A binder for this bacterial HEAT repeat protein faces a mixed chemical problem. The site is largely helical and rich in leucine, isoleucine and valine, but it also contains hydroxyl groups and charges of both signs. Covering the nonpolar surface must not leave these polar groups without partners.

Target sequence: MKTLRAILTILIIACLTGPSAYAKRASDVKYADVERILKHKPYATPADLAKAGSDIDSVLVDMATAIKLNPELRLRAVRALAGYPGARAKSVLTVFATTLEDSIELRAEAMLSLATAFGSVVVSDLEPFLSDKDPKLRIATANALSKAGGPKAKQLLEHALPHEEVLEVRMAIDKALSGIQE

The starting binder has 93 residues and meets the site with two helices: SDDENMSPEEKELKSKFDDAVEVLDAQLIESQDTKIANEKKMAKPGVGKKEYKEAEAEYKEAEKINKALKKIFEENFKSYLKKLKALRKKNAQ

This is the structural model for those sequences.
């Protein structure tokens, strides 16, 4: 069932998303400028990135999806997307949080950026990862829920705490609960 | 039938890929619904210039979202196939 639905969705995407022609030289300069800023500023803000031009979130998405790009730059691009709270960032960060990427760090950063940009409205998107088999991802989820805030995030963390058997994850949940804003 | 011959590692890899695709699928459905709704607004008789421009901007944003999600899917599918091939080679040894 899931596999058939996925195949149908892929076919629909392929039919509905056509090629587009854009000025490649201007795009190459903007990409290089964003890359330079991210190389020098691990926590680049929208003000920092505005120096490279407009539509910066498109460049950040391109960098985040470039699997051959330096992993630290990919992570910084995902982090920087937190400054661009729009529908595109929300969709892309939601998918990166669930991606097959081997990098738990990239997934954790996507969760944190999602929580930072959108707050409590994304708590339901984070909820499944509190029960992920990887304790590092459960830690990342606790941290993201604390950042997202709200009564639901607190409720989820309180429910998870007594069932969590890994000490480091329990400590992260405790810290998240003490830092969470309702 | 393929599931009977899959190792635990292959089953886990497939399960993670299926979960990622489910989230991507939901995001694409939401974006496509936004695109259709704004296409209808742009096509309404008597639509004002301001309303038309706002709907056009949302339509174009939905197109950009779809393009980004397609790219993410393509990269994840390539990664999945590469990892699956590697697991099958390892398991055959």
């Amino acid at each position: 069932m899931k596999t058939l639905r996925a195949i149908l969705t892929i076919l629909i995407i392929a039919c509905l998303t056509g090629p587009s022609a854009y000025a490649k030289r201007a795009s190459d300069v903007k990409y290089a400028d964003v890359e330079r800023i991210l190389k020098h500023k691990p926590y680049a803000t929208p003000a920092d990135l505005a120096k490279a031009g407009s539509d910066i979130d498109s460049v950040l998405v391109d960098m985040a999806t470039a699997i051959k790009l330096n992993p630290e730059l990919r992570l910084r691009a995902v982090r920087a997307l937190a400054g661009y709270p729009g529908a595109r960032a929300k969709s892309v960060l939601t998918v990166f949080a669930t991606t097959l990427e081997d990098s738990i760090e990239l997934r954790a950063e996507a969760m944190l950026s999602l929580a930072t940009a959108f707050g409590s409205v994304v708590v339901s998107d984070l909820e499944p990862f509190l029960s992920d088999k990887d304790p590092k991802l459960r830690i990342a989820t606790a941290n993201a829920l604390s950042k997202a805030g709200g009564p639901k995030a607190k409720q989820l963390l309180e429910h998870a705490l007594p069932h969590e058997e890994v000490l480091e994850v329990r400590m992260a949940i405790d810290k998240a609960l003490s830092g969470i804003q309702e | 039938s393929d599931d009977e011959n899959m190792s635990p590692e292959e089953k886990e890899l497939k399960s993670k890929f299926d979960d990622a695709v489910e989230v991507l699928d939901a995001q694409l459905i939401e974006s496509q619904d936004t695109k259709i709704a704004n296409e209808k607004k742009m096509a309404k008789p008597g639509v004002g210039k301001k309303e038309y421009k706002e709907a056009e901007a949302e339509y174009k944003e939905a197109e950009k979202i779809n393009k980004a999600l397609k790219k993410i899917f393509e990269e994840n599918f390539k990664s999945y196939l590469k990892k699956l091939k590697a697991l099958r080679k390892k398991n055959a040894q």

All structures and changes in binding described here come from computation, not experiment. Each mutant is built on, and compared with, the best design so far, called the template.

## Mutant 1: E61R

Binder Glu61, in the second helix, forms a salt bridge with target Arg88, although it also lies near target Asp57. E61R is predicted to impair binding severely. No reliable pose emerges, plausibly because an attraction to Arg88 becomes a repulsion.

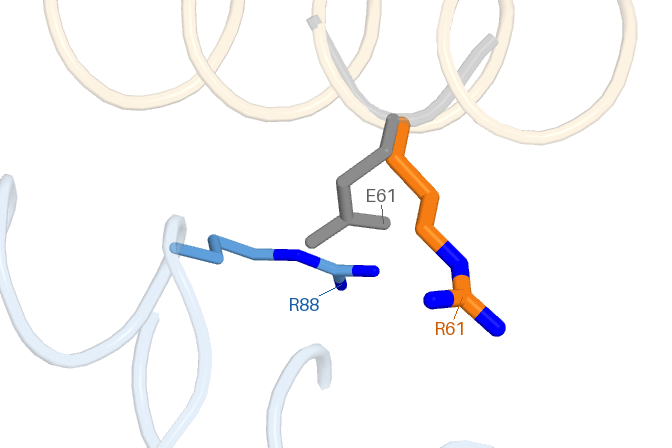
E61R overlaid on the template's pose near target Arg88, with the old side chain gray, the new one orange and target residues blue. Throughout, dashed lines are the polar contacts of just the one model drawn; only those that persist from model to model count as bonds in the text.

## Mutant 2: I65T+K67L

In the second helix, Ile65 rests against target Ala87 and Arg88, while Lys67 grazes target Tyr22. The predicted effect of I65T+K67L is positive, and the mutant becomes the template. Thr65 retains the Arg88 contact, and Leu67 meets target Thr17. A smaller polar residue may suit the charged neighborhood, or leucine may add useful packing; the two cannot be separated.

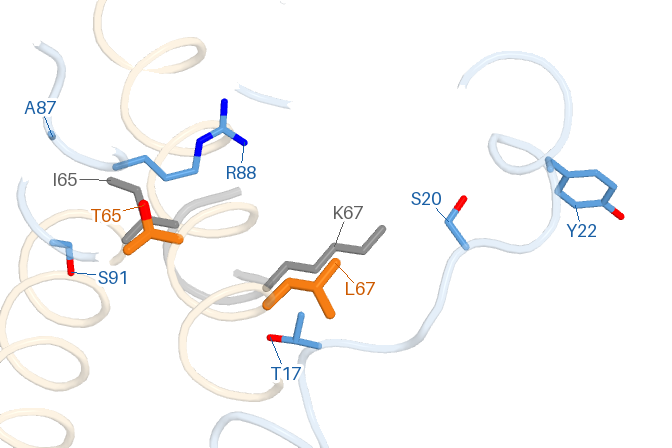
I65T+K67L with target Thr17, Tyr22, Ala87 and Arg88.

## Mutant 3: L24W

Leu24, in the first helix, touches target Ile10 and Val95. L24W is predicted to be tolerated, without gain, so the template stays. Tryptophan keeps only Val95, the pose shifts, and binder Leu28 and Gln32 lose contacts. The large ring seems to be accommodated by moving the binder.

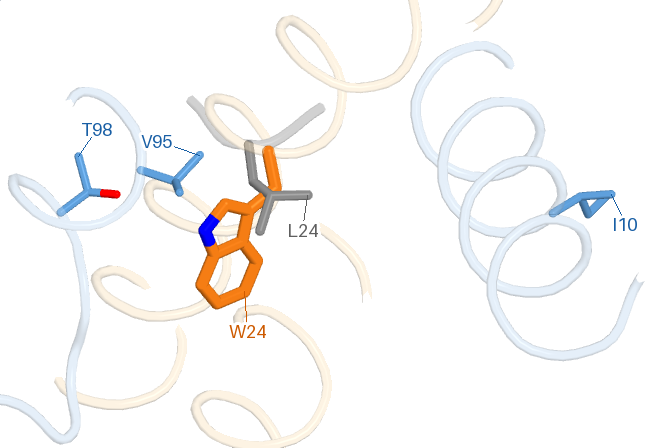
L24W with target Ile10, Val95 and Thr98.

## Mutant 4: D18F+A68G

Asp18, in the first helix, hydrogen-bonds to target Thr3; Ala68, in the second, lightly brushes target Val61, Thr65 and Val92. D18F+A68G is expected to hurt badly and is dropped. The model finds no dependable pose. Phenylalanine cannot replace the hydrogen bond, and glycine tends to destabilize helices, so either could be responsible.

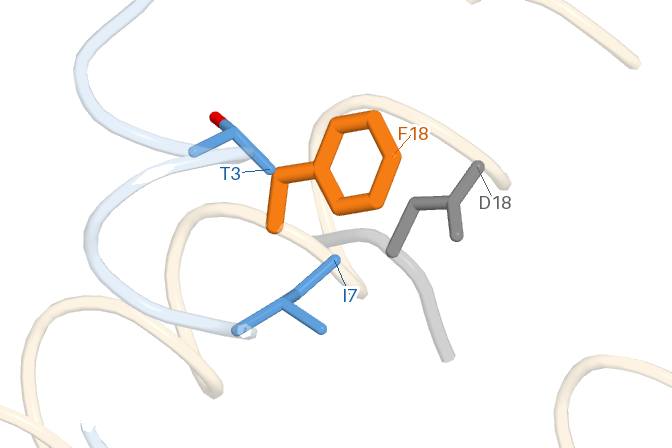
D18F with target Thr3 and Ile7.

## Mutant 5: Q32I+Y80F

Gln32, in the first helix, lies against target Ile13, and Tyr80, in the second, just reaches target Leu100. With Q32I+Y80F the binder is predicted to bind more weakly, and the template stands. Ile32 scarcely reaches Ile13, and Phe80 has no lasting contact. Greater hydrophobicity apparently offers little when the side chains fall short of the target.

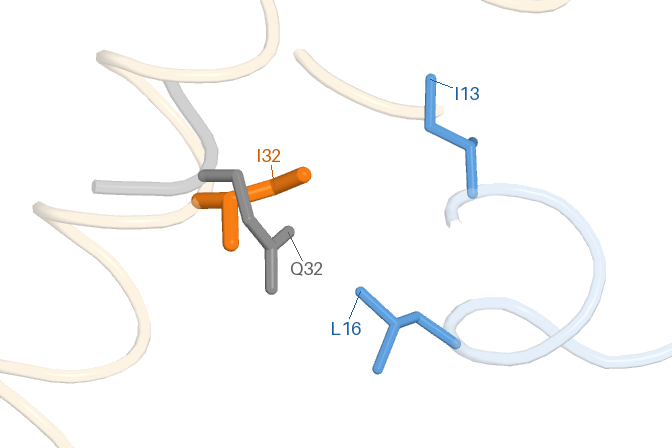
Q32I with target Ile13 and Leu16.

## Mutant 6: E22L+V23D

On the first helix, Glu22 pairs with target Lys2, and Val23 nestles against target Thr94, Val95 and Thr98. E22L+V23D is predicted to be highly damaging and is discarded. No trustworthy pose results. Losing a salt bridge and forcing a carboxylate against an uncharged patch are both likely costs.

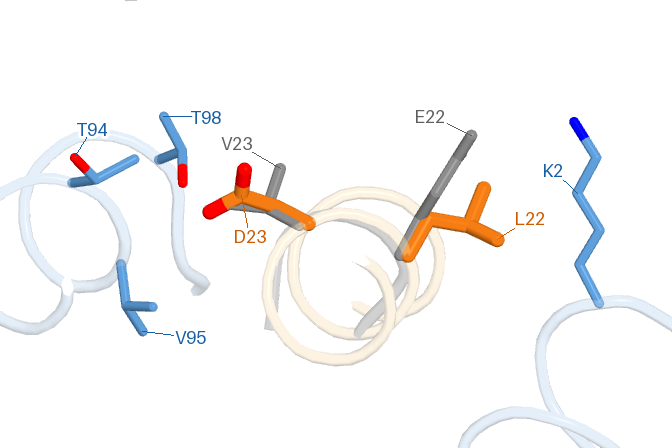
E22L+V23D overlaid on the template's pose, with target Lys2, Thr94, Val95 and Thr98.

## Mutant 7: S79K

Ser79, in the second helix, makes no persistent contact with the target. S79K is predicted to improve binding and is carried forward. The long, positive side chain forms a salt bridge with Asp102 in a target loop. This probably outweighs the loss of binder Ile72's contact with target Val95 and binder Asn76's hydrogen bond to the target Leu100 backbone.

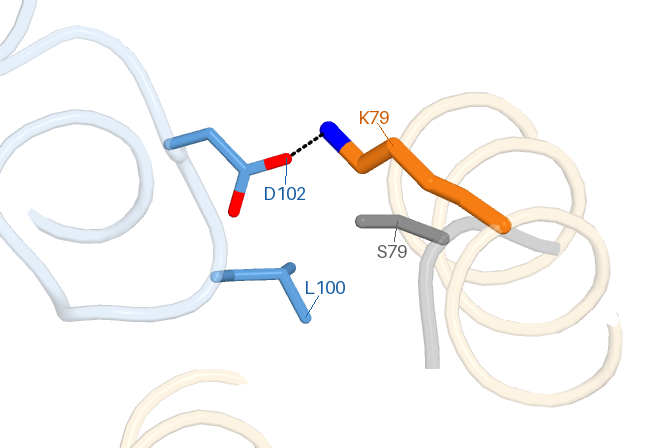
S79K with target Leu100 and Asp102.

## Mutant 8: T65I+E75K

In the second helix, Thr65 touches target Arg88, and Glu75 touches target Ile67. The predicted effect of T65I+E75K is strongly negative, so neither edit is kept. The binder has no credible pose. Since the starting design docks with Ile65, suspicion falls more on Lys75, though it is not tested alone.

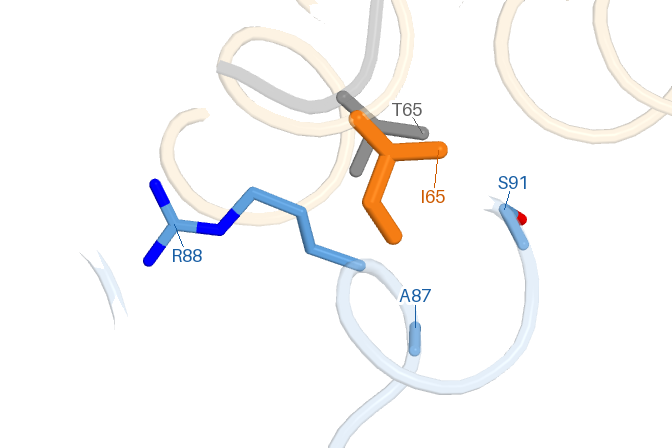
T65I overlaid on the template's pose, with target Ala87, Arg88 and Ser91.

## Mutant 9: E75Y

E75Y alone replaces the glutamate beside target Ile67. It is predicted to weaken binding greatly and is rejected. Tyrosine still touches Ile67, and binder Val23 gains target Val95, but binder Phe17 and Ala20 lose target Leu100, and binder Leu69 loses target Ser91. The bulky ring may disturb how both helices sit.

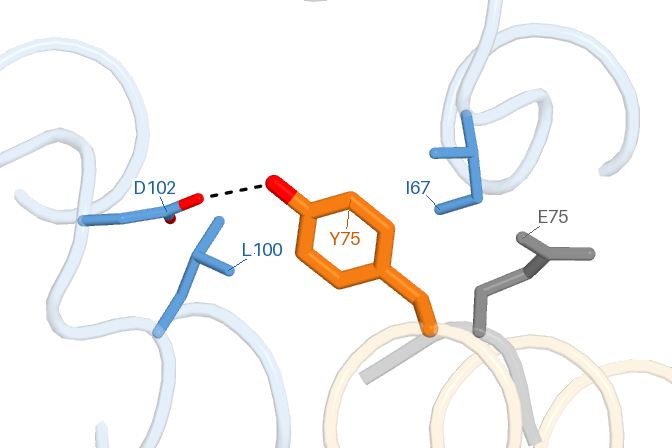
E75Y with target Ile67, Leu100 and Asp102.

## Mutant 10: E63R+K71E

Within the second helix, Glu63 has no stable partner, whereas Lys71 lies against target Thr65 and hydrogen-bonds to it. E63R+K71E is expected to hurt considerably, leaving the template unchanged. Arg63 reaches target Thr17 and Tyr22, but Glu71 only skims Thr65, and binder Leu24 loses target Val95. The new contacts seem a poor exchange for the old.

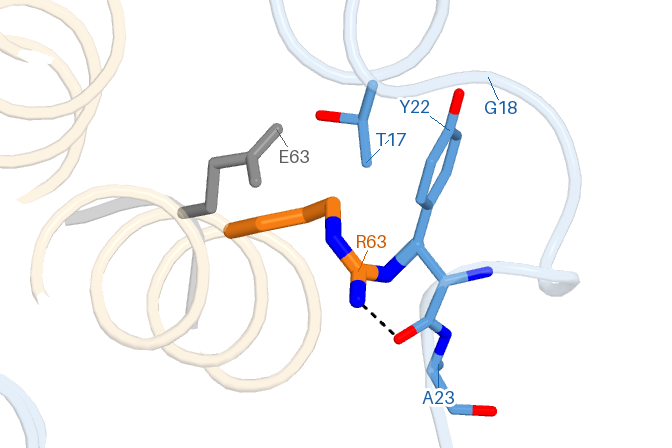
E63R with target Thr17 and Tyr22.

## Mutant 11: V21F+D25E

On the first helix, Val21 hardly reaches target Ala6, while Asp25 touches Ala6 and hydrogen-bonds to target Thr9. V21F+D25E is predicted to be advantageous and becomes the template. Phe21 spans target Ile7 and Leu100. Glu25 keeps the old interactions, adding a salt bridge to target Arg5 and packing with target Thr9 and Ile10, and binder Phe73 gains target Leu11. Both edits extend reach with suitable chemistry, so either may contribute.

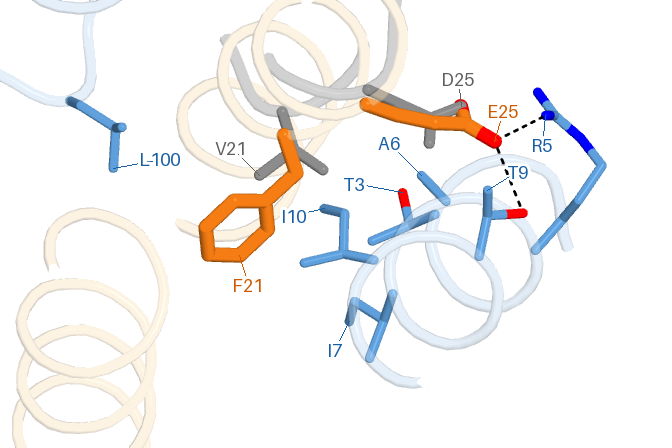
V21F+D25E with target Arg5, Ala6, Ile7, Thr9, Ile10 and Leu100.

## Mutant 12: Q27E+N66Q

Gln27, in the first helix, hydrogen-bonds to target Ser91 and touches target Thr94; Asn66, in the second, meets target Thr17. With Q27E+N66Q the binder is predicted to bind far more weakly, and the pair is set aside. Glu27 keeps the hydrogen bond but sits near target Asp125, while Gln66 loses Thr17. Repulsion and lost packing are both possible causes.

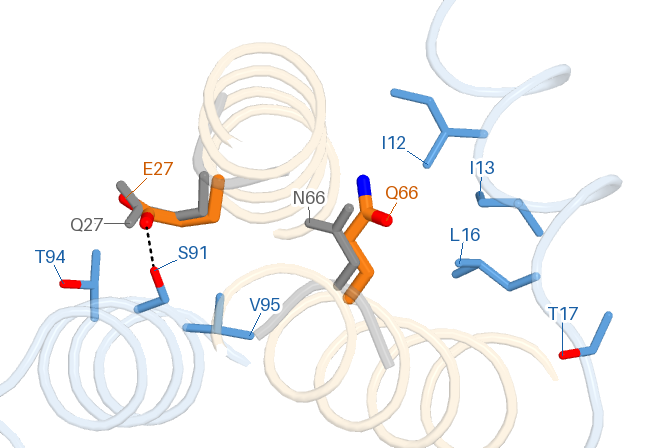
Q27E+N66Q with target Thr17, Ser91, Thr94 and Val95.

## Mutant 13: D18E+L24V

Asp18 hydrogen-bonds to target Thr3, and Leu24 bridges target Ile10 and Val95. D18E+L24V is predicted to impair binding sharply and is not retained. Glu18 loses the bond, Val24 reaches only Val95, and in the shifted pose binder Glu25 leaves target Ala6 and Thr9. Even conservative edits can apparently unseat a helix by changing side-chain length.

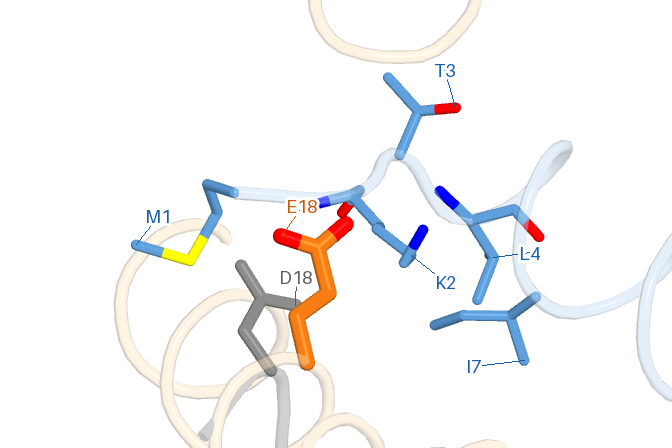
D18E with target Met1, Lys2, Thr3 and Leu4.

## Mutant 14: D19R+L28M

In the first helix, Asp19 has no regular target contact, and Leu28 covers target Ile10 and Ile13. The predicted effect of D19R+L28M is neutral, and the template remains. Arg19 also finds no partner, while Met28 covers the same isoleucines, suggesting that another flexible nonpolar chain serves equally well.

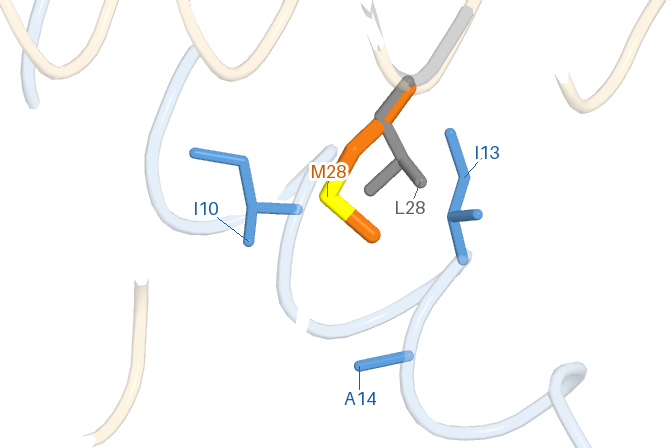
L28M with target Ile10, Ile13 and Ala14.

## Mutant 15: K70L+E75Q

On the second helix, Lys70 leans on target Ala14, and Glu75 now only grazes target Ile67. K70L+E75Q is expected neither to help nor to hurt appreciably, and is not adopted. Leu70 keeps Ala14; Gln75 touches Ile67 and hydrogen-bonds to the target Thr65 backbone. Gains and losses elsewhere may cancel. Glutamine, unlike lysine or tyrosine, preserves glutamate's shape, which could explain its tolerance.

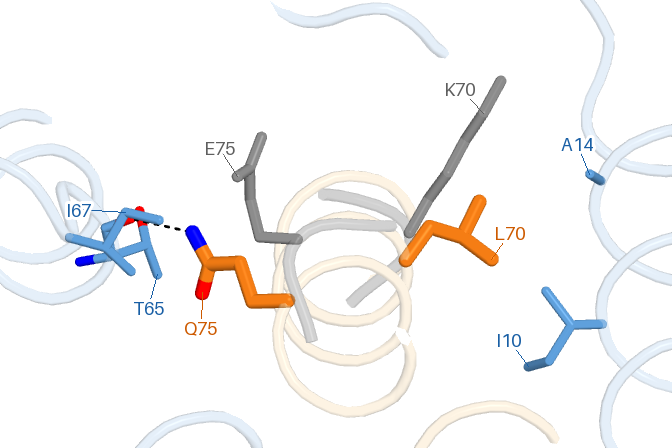
K70L+E75Q with target Ala14, Thr65 and Ile67.

## Mutant 16: E22L+E25R

Glu22 touches target Lys2, while Glu25 engages target Arg5, Ala6, Thr9 and Ile10. E22L+E25R is predicted to be very damaging and is dropped. Leu22 has no lasting contact, and Arg25 keeps only Ala6. Removing two acids beside basic target residues, and placing a positive charge near Arg5, probably explains the loss.

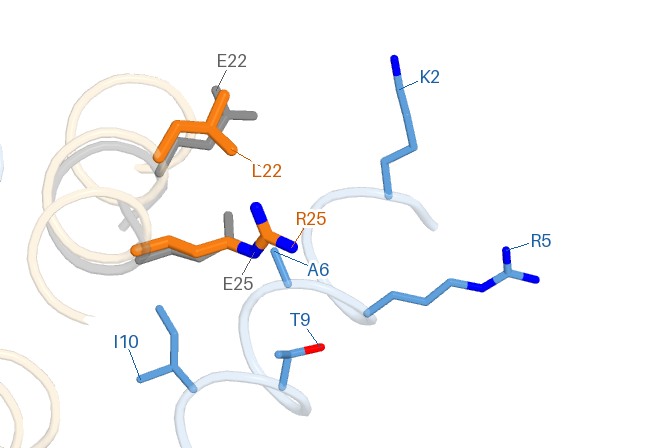
E22L+E25R with target Lys2, Arg5, Ala6, Thr9 and Ile10.

## What the target wants

The best design is mutant 11, which carries V21F+D25E+I65T+K67L+S79K. Its interface is modelled with confidence, and it is predicted to bind much more tightly than the starting design.

Final sequence: SDDENMSPEEKELKSKFDDAFEVLEAQLIESQDTKIANEKKMAKPGVGKKEYKEAEAEYKEAEKTNLALKKIFEENFKKYLKKLKALRKKNAQ

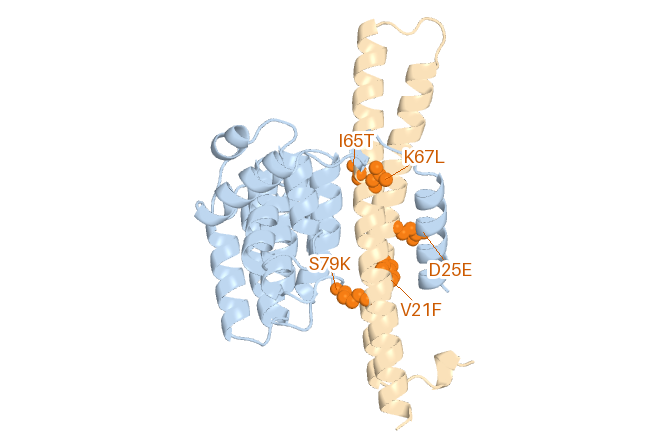
The final complex, with the target pale blue, the binder pale orange and side chains that differ from the start as orange spheres.

The predictions favor a nonpolar center. Binder Phe21, Leu24, Leu28 and Phe73 cover target Ile7, Ile10, Leu11, Ile13 and Val95; binder Phe17, Ala20 and Phe21 surround target Leu100; and binder Val23 and Ile72 meet target Thr98, Val92 and Phe96.

Around this center, the models prefer matched polar groups: acids at binder positions 25 and 61 for target Arg5 and Arg88, and lysines at 79 and 83 near target Leu100 and Asp102. In the final model, Lys79 bonds to the Leu100 backbone and Lys83 holds the salt bridge. Binder Asp18 and neutral Gln27 supply hydrogen bonds to target Thr3 and Ser91, and the pairing of binder Thr65 with Leu67 is also favored.

The predictions argue most directly against arginine at binder position 61 and tyrosine at 75. Paired edits also suggest avoiding acids at 23, 27 and 71, positive charge at 25, leucine at 22, glycine at 68, and changes that break the hydrogen bond at 18.